Researcher: The target is a DUF4145 domain-containing protein from Clostridia.

Target sequence: MGYRKALEFLVKDYAIFLNQEDEDKIKNASLSSCINNYIDNIKIRHLSLASTWLGNDETHYIKKYQDYTIDDIITFIDATVSFIDSDLAAIKAEKLISSRQNK

Starting minibinder: MKKKKEKKKRMIDFASFLKKQFKGSDEISSFLSSVIDYLDDNDDEDSFIDYATSQSSDEASAIVSMFVALFRIIYLAQ

Here is the predicted structure of the unmutated complex.
Amino acid sequence: MGYRKALEFLVKDYAIFLNQEDEDKIKNASLSSCINNYIDNIKIRHLSLASTWLGNDETHYIKKYQDYTIDDIITFIDATVSFIDSDLAAIKAEKLISSRQNK
Amino acid sequence: MKKKKEKKKRMIDFASFLKKQFKGSDEISSFLSSVIDYLDDNDDEDSFIDYATSQSSDEASAIVSMFVALFRIIYLAQ
């Protein structure tokens, strides 16, 4: 199942957006390392880590997180995406506010 | 500048990669094929979000949401 791979692309591109000078480091990092080192928003960090752990467990022959299902992975991914979208909107709003204050 | 070609290629490469990962899902594969065709045929990036959202289904919804967020990151924020 490819949810973990899809999440990796999204989270790394988001991390690069936040830390453009570190693009090469982020591209070469593990997903967990990228999240822990480059994503400061605690809700995005926790949701993306949980999604990563559940996504990895789904590809193993022996599951480590037996109380969680594919529906939980989808739920965590949807929440991760929603918070990322909200953060992007907030950054846009911050730029608007800053432009008025500097006038 | 070639940034527009780079952005489109990045989205198409991601969609093609995911088609391999989701071979078992007709709905996800259909969405990914539709995205690739849309990006190949269109230079109008502004309509992509409306298009991708219109292709959403219960099974594909998480993938659609990720593509919309990725589009925003690549096209609108960078």
């Amino acid at each position: 199942m490819g949810y973990r791979k899809a999440l990796e692309f999204l989270v790394k591109d988001y991390a690069i957006f936040l830390n453009q000078e570190d693009e090469d480091k982020i591209k070469n990092a593990s997903l967990s390392s990228c999240i822990n080192n480059y994503i400061d928003n605690i809700k995005i960090r926790h949701l993306s880590l949980a999604s990563t752990w559940l996504g990895n467990d789904e590809t193993h022959y022996i599951k480590k997180y037996q109380d969680y299902t594919i529906d939980d992975i989808i739920t965590f991914i949807d929440a991760t995406v929603s918070f990322i979208d909200s953060d992007l909107a907030a950054i846009k709003a911050e730029k608007l506010i800053s432009s008025r204050q500097n006038k | 500048m070639k940034k527009k070609k780079e952005k489109k290629k990045r989205m198409i490469d991601f969609a093609s990669f995911l088609k391999k990962q989701f071979k078992g899902s007709d709905e996800i594969s259909s969405f990914l094929s539709s995205v690739i065709d849309y990006l190949d045929d269109n230079d109008d990036e502004d309509s992509f979000i409306d298009y991708a959202t219109s292709q959403s289904s219960d099974e594909a919804s998480a993938i659609v949401s990720m593509f919309v967020a990725l589009f925003r990151i690549i096209y609108l924020a960078q």

All structures and binding outcomes here are computed predictions, not measurements.

Would swapping the starting design, our first reference, for the R10H/A69G/Q78M variant improve binding?

Modeller: No, a large setback is predicted. In the reference, binder R10 forms a salt bridge with target D13, A69 rests on target L10, and Q78 on target F17. The variant cannot be placed reliably. Histidine may weaken the charge pairing and glycine may loosen helix 4, but their effects cannot be separated.

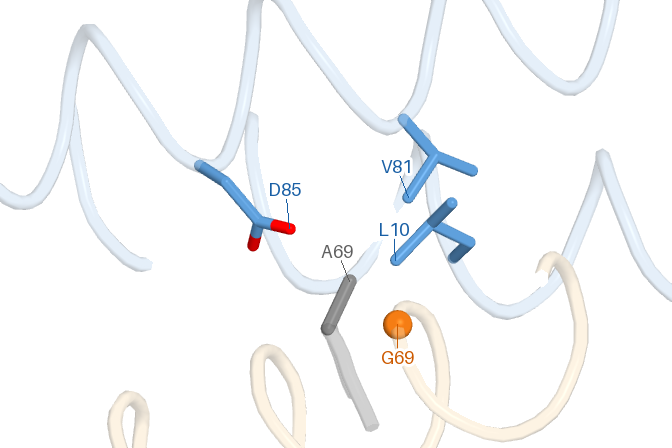
A69G laid onto the earlier design's pose, with the old side chain gray, the new residue orange, and target L10, V81 and D85 blue. In every panel, a dashed line is a polar contact in that particular model; the discussion ignores those that don't recur across predictions.

Researcher: Is A62L an improvement over the reference?

Modeller: Yes, a predicted improvement, and it becomes the reference. On binder helix 4, alanine touches target Y3 and I74, whereas leucine meets Y3, I77 and D78. The longer hydrophobic side chain probably fills space that alanine leaves empty.

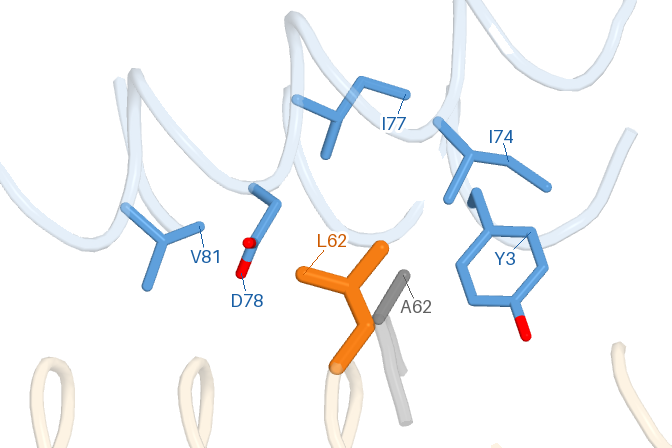
A62L among target Y3, I74, I77, D78 and V81.

Researcher: If F17V/E59V/L62E were the only difference, would binding remain the same?

Modeller: No, predicted binding falls sharply. In the reference, binder F17 lies against target K5, E59 grazes target Y3, and L62 sits beside target D78. No reliable bound arrangement emerges for the variant. Glutamate could be repelled by D78, though the other mutations may contribute.

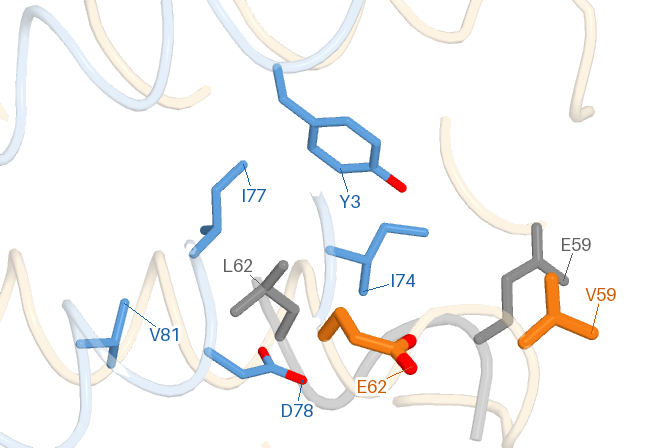
L62E and E59V with target Y3, I74, I77 and D78.

Researcher: Would L62F be a step backward?

Modeller: Yes, predicted binding worsens greatly. Leucine fits against target Y3, I77 and D78, but phenylalanine leaves the binder without a dependable placement. Its rigid ring is probably too bulky here, so hydrophobicity alone seems insufficient.

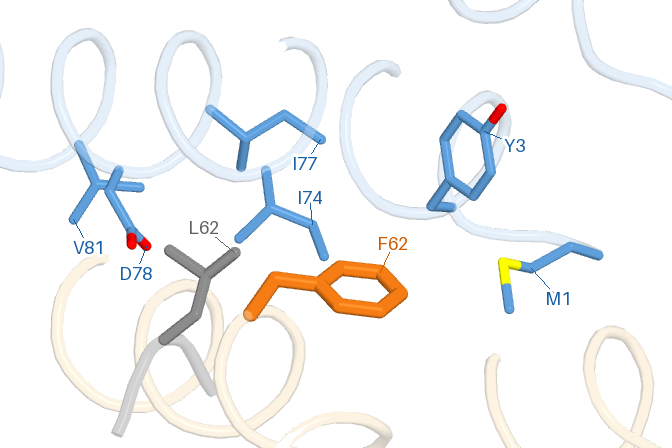
L62F with target Y3, I74, I77 and D78.

Researcher: Does Q21E/S65K show enhanced affinity?

Modeller: Yes, predicted affinity is enhanced, and both mutations carry forward. The old residues only skim the target. On helix 1, E21 now lies against target G2 and forms a salt bridge with K5. On helix 4, K65 pairs with target D78 and hydrogen-bonds to S82. Each supplies a complementary charge, though either could account for the gain.

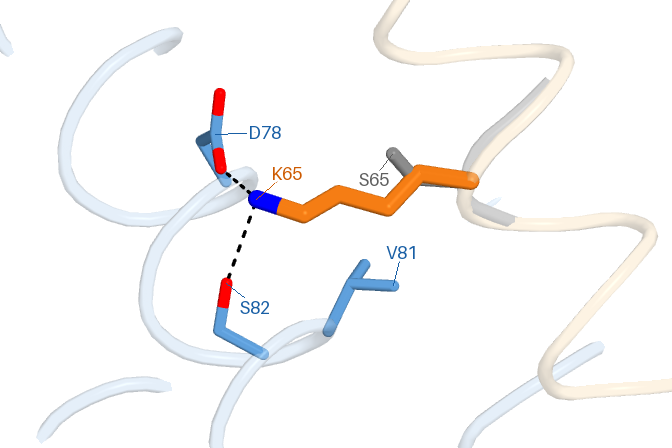
S65K with target D78, V81 and S82.

Researcher: Does R10W make the binder stick better?

Modeller: No, it makes predicted binding worse. Arginine, on helix 1, touches target F9 and forms a salt bridge with D13. Tryptophan touches both but has no charge. Binder K7 takes over the pairing with D13, apparently without making up the difference in this design.

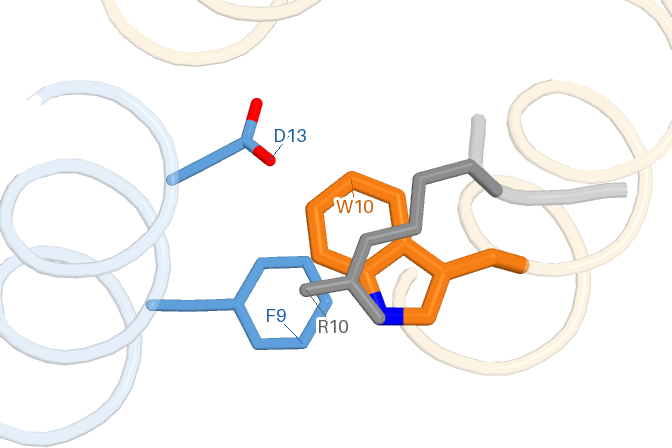
R10W beside target F9 and D13.

Researcher: Would swapping the reference for K5E/A77S improve binding?

Modeller: No, it is predicted to be a lateral change, so the reference stays. Binder position 5 has no lasting target contact with either charge. Loop position 77 rests on target F17 as alanine or serine, suggesting that either small residue is acceptable.

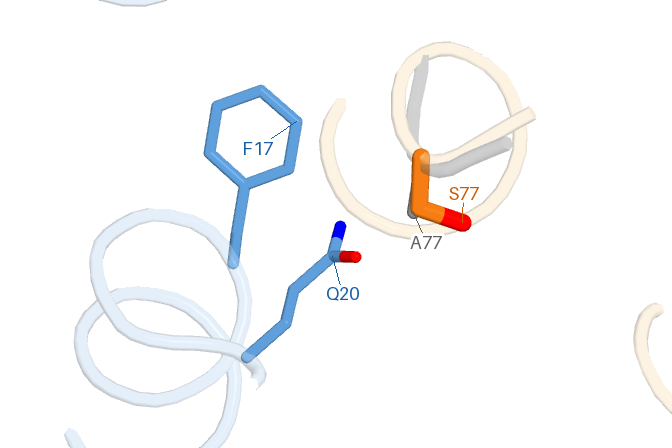
A77S with target F17 and Q20.

Researcher: Is L18I/F22Y/I73V an improvement?

Modeller: No, the prediction is a large step backward. Binder I18 still meets target A6, and V73 keeps target D13, Y14 and L88. However, Y22 loses phenylalanine's hold on target G2 and Y3, and neighbouring E21 loses its salt bridge to target K5. The added hydroxyl may unsettle this end of helix 1, although this step does not isolate it.

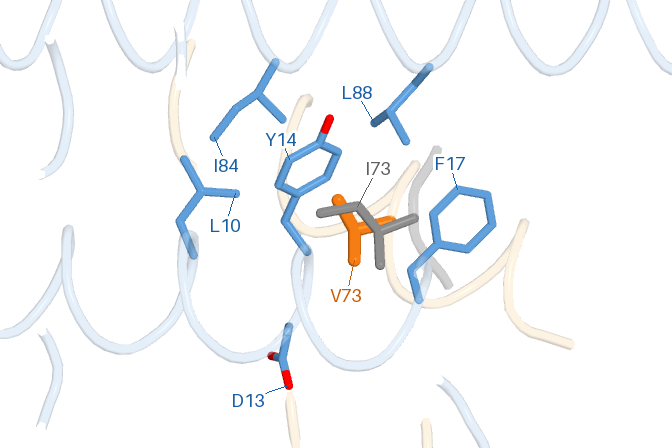
I73V among target L10, D13, Y14 and L88.

Researcher: With R10S/F17L/F22Y as the only difference, would binding remain the same?

Modeller: No, it is expected to decrease. Binder S10 loses the salt bridge to target D13, and L17 no longer holds target K5. Y22 hydrogen-bonds to the backbone of target G2 but gives up Y3. Helix 1 gains some contacts elsewhere, seemingly too little to compensate.

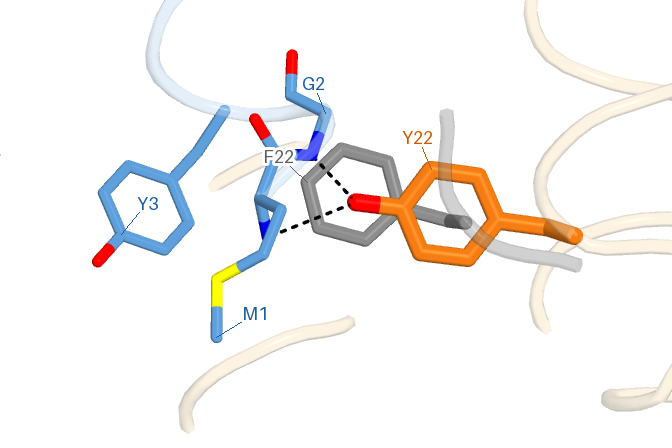
F22Y with target M1, G2 and Y3.

Researcher: Would E21D/Q78M be a step backward?

Modeller: No, the prediction is more like standing still, and neither mutation is kept. The shorter D21 retains target G2 but loses the salt bridge to K5, suggesting that this pairing is dispensable. Binder Q78 only brushes target K95, so little is lost when methionine makes no stable contact.

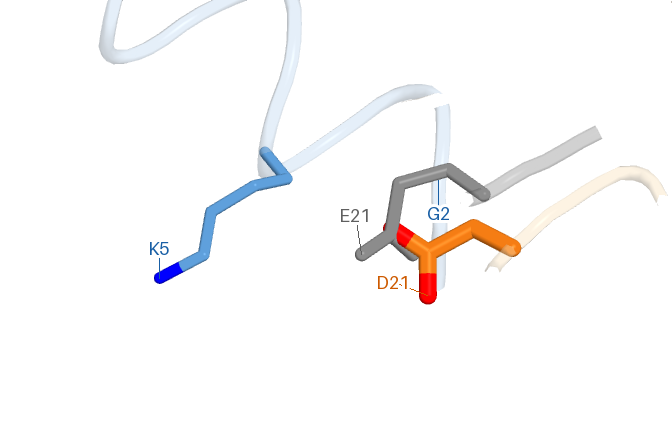
E21D beside target G2 and K5.

Researcher: Does I36L/E45L/L70M show enhanced affinity?

Modeller: Yes, computed affinity rises, and this becomes the reference. On helix 4, M70 touches target F9, L10 and D13, just as leucine does, while binder positions 36 and 45 stay off the interface. Binder F17 gains packing against target F9, and K65 against target S82. Flexible methionine might let the helices settle better, but the other mutations could matter too.

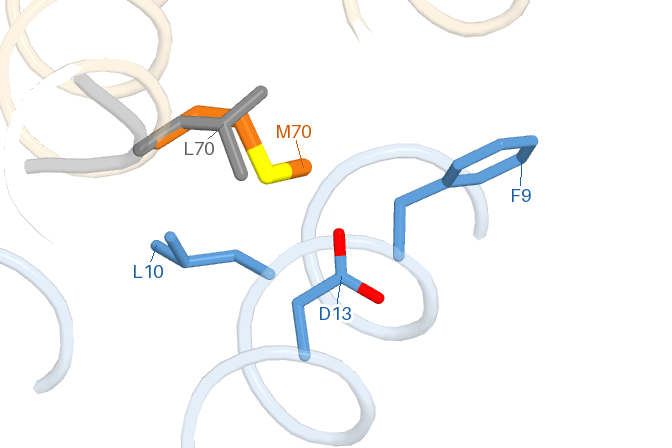
L70M with target F9, L10 and D13.

Researcher: Does K2S/A77S make the binder stick better?

Modeller: No, predicted binding stays roughly where it is, and the reference stands. Binder position 2 loses only a glancing contact with target E23. Position 77 loosens from target F17 and loses a backbone hydrogen bond to K95, perhaps offset by binder L76 settling against target F17 and L88.

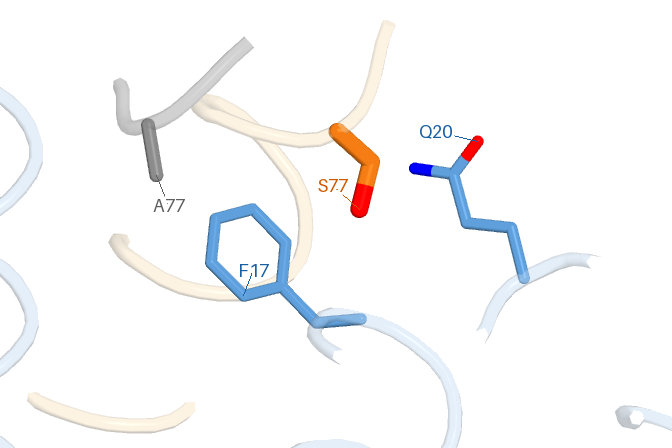
A77S with target F17 and Q20, the old binder laid onto the new pose.

Researcher: Would swapping in F14M/E21R/A77R improve binding?

Modeller: No, it is a large predicted setback. Binder F14 covers target A6 and F9, whereas methionine merely grazes D13. R21 replaces the salt bridge to target K5 with a like charge, while R77 still reaches target F17. Binder F17 and L18 also lose contacts, so helix 1 appears to loosen, plausibly through the missing ring and charge repulsion.

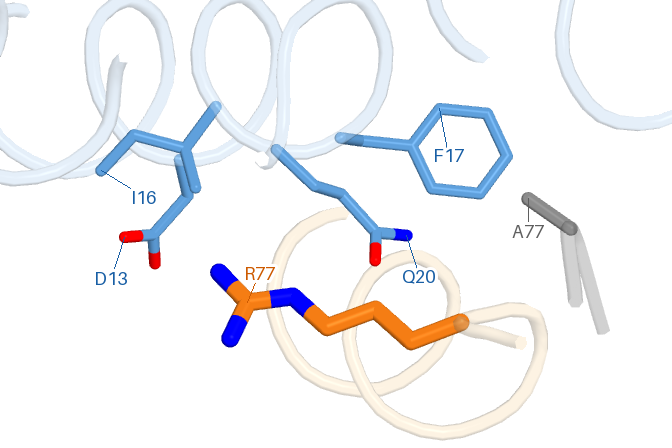
A77R with target D13, I16, F17 and Q20, the old binder laid onto the new pose.

Researcher: Is R10E/K65R/R72E an improvement?

Modeller: No, it is predicted to be a step backward. Binder positions 10 and 72 lose their salt bridges to target D13 and D85, although E72 finds target K92. R65 preserves the links to target D78 and S82. Placing acids near acids is the likelier cause.

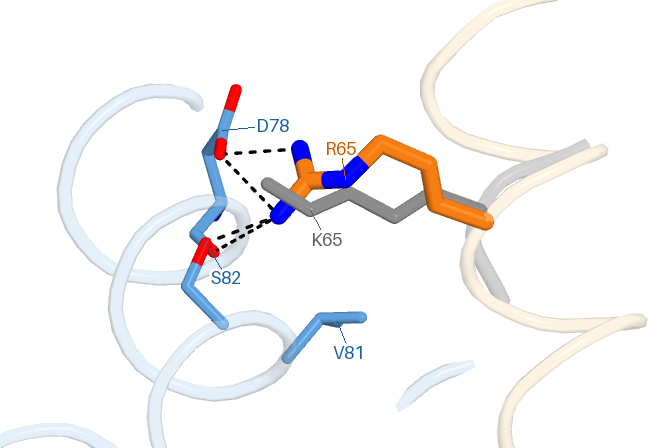
K65R with target D78, V81 and S82.

Researcher: If K7R/R10W/A52V were the only difference, would binding remain the same?

Modeller: No, predicted binding increases, and all three mutations join the reference. W10 trades arginine's salt bridge for a hydrogen bond and packing with target D13. Binder R72 gains target L88, and L76 gains target F17. Neither R7 nor V52, on helix 3, steadily touches the target. Since R10W alone hurts an earlier reference, its effect may depend on the surrounding sequence; the contacts do not show how.

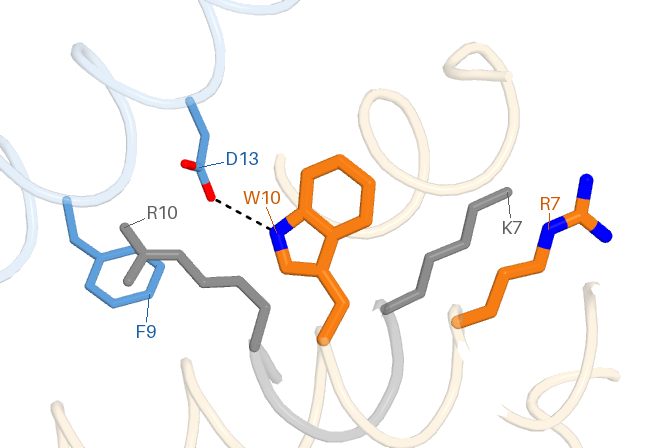
R10W and K7R with target F9 and D13.

Researcher: Would S47E/D58S/F67L be a step backward?

Modeller: Yes, modelled binding worsens. None of these binder positions holds the target before or after, so the contacts do not explain it. An effect on the binder's own fold is possible.

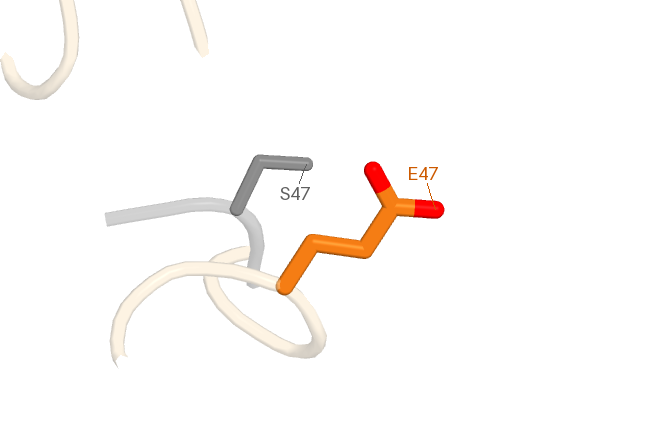
S47E, with no target residue near enough to draw.

Researcher: Does V68L/A77S show enhanced affinity?

Modeller: No, predicted affinity is greatly diminished. Before and after, binder position 68 only skims target D85 and position 77 only skims target F17, leaving the drop unexplained. A77S appears in two neutral steps, so suspicion falls on V68L, without proof.

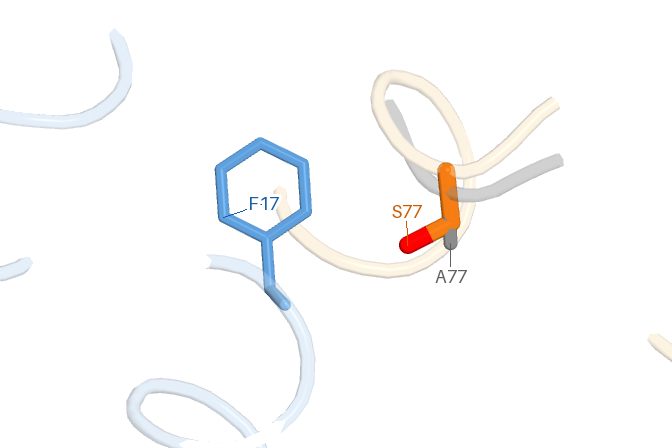
A77S beside target F17.

Researcher: Which design is best overall?

Modeller: The one carrying K7R/R10W/Q21E/I36L/E45L/A52V/A62L/S65K/L70M. It is predicted to bind far better than the start, with a confidently modelled interface.

Its sequence: MKKKKERKKWMIDFASFLKKEFKGSDEISSFLSSVLDYLDDNDDLDSFIDYVTSQSSDEASLIVKMFVAMFRIIYLAQ

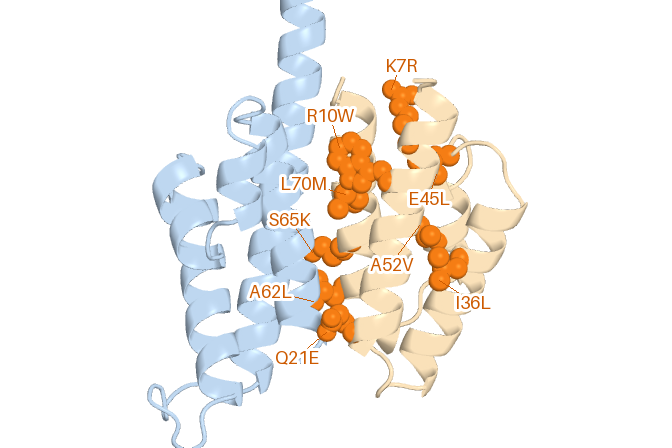
The whole final complex, with the target pale blue, the binder pale orange, and side chains that differ from the start as orange spheres.

Researcher: What does this target want from a binder?

Modeller: The predictions favor a largely hydrophobic face on helices 1 and 4, flanked by complementary charges.

On helix 1, the binder's aromatic F14, F17 and F22, together with L18, cover target G2, Y3, K5, A6 and F9. Position 21, near target K5, accepts either acidic residue. Position 10 faces target D13 and suits arginine or, in the best design's context, tryptophan; both can donate a hydrogen bond.

On helix 4, the clearest preference is leucine at 62, against target Y3. Binder I63, M66, A69, M70, I73 and L76 extend the nonpolar face, while positive residues at 65 and 72 pair with target D78 and D85.

The predictions argue directly against phenylalanine at binder position 62. Less certainly, because the mutations come in groups, they disfavor acids at 10, 62 and 72, arginine at 21, tyrosine at 22, glycine at 69, and removing the rings at 14 and 17. They also favor leaving binder F67 and V68 alone, even though these make little or no contact with the target.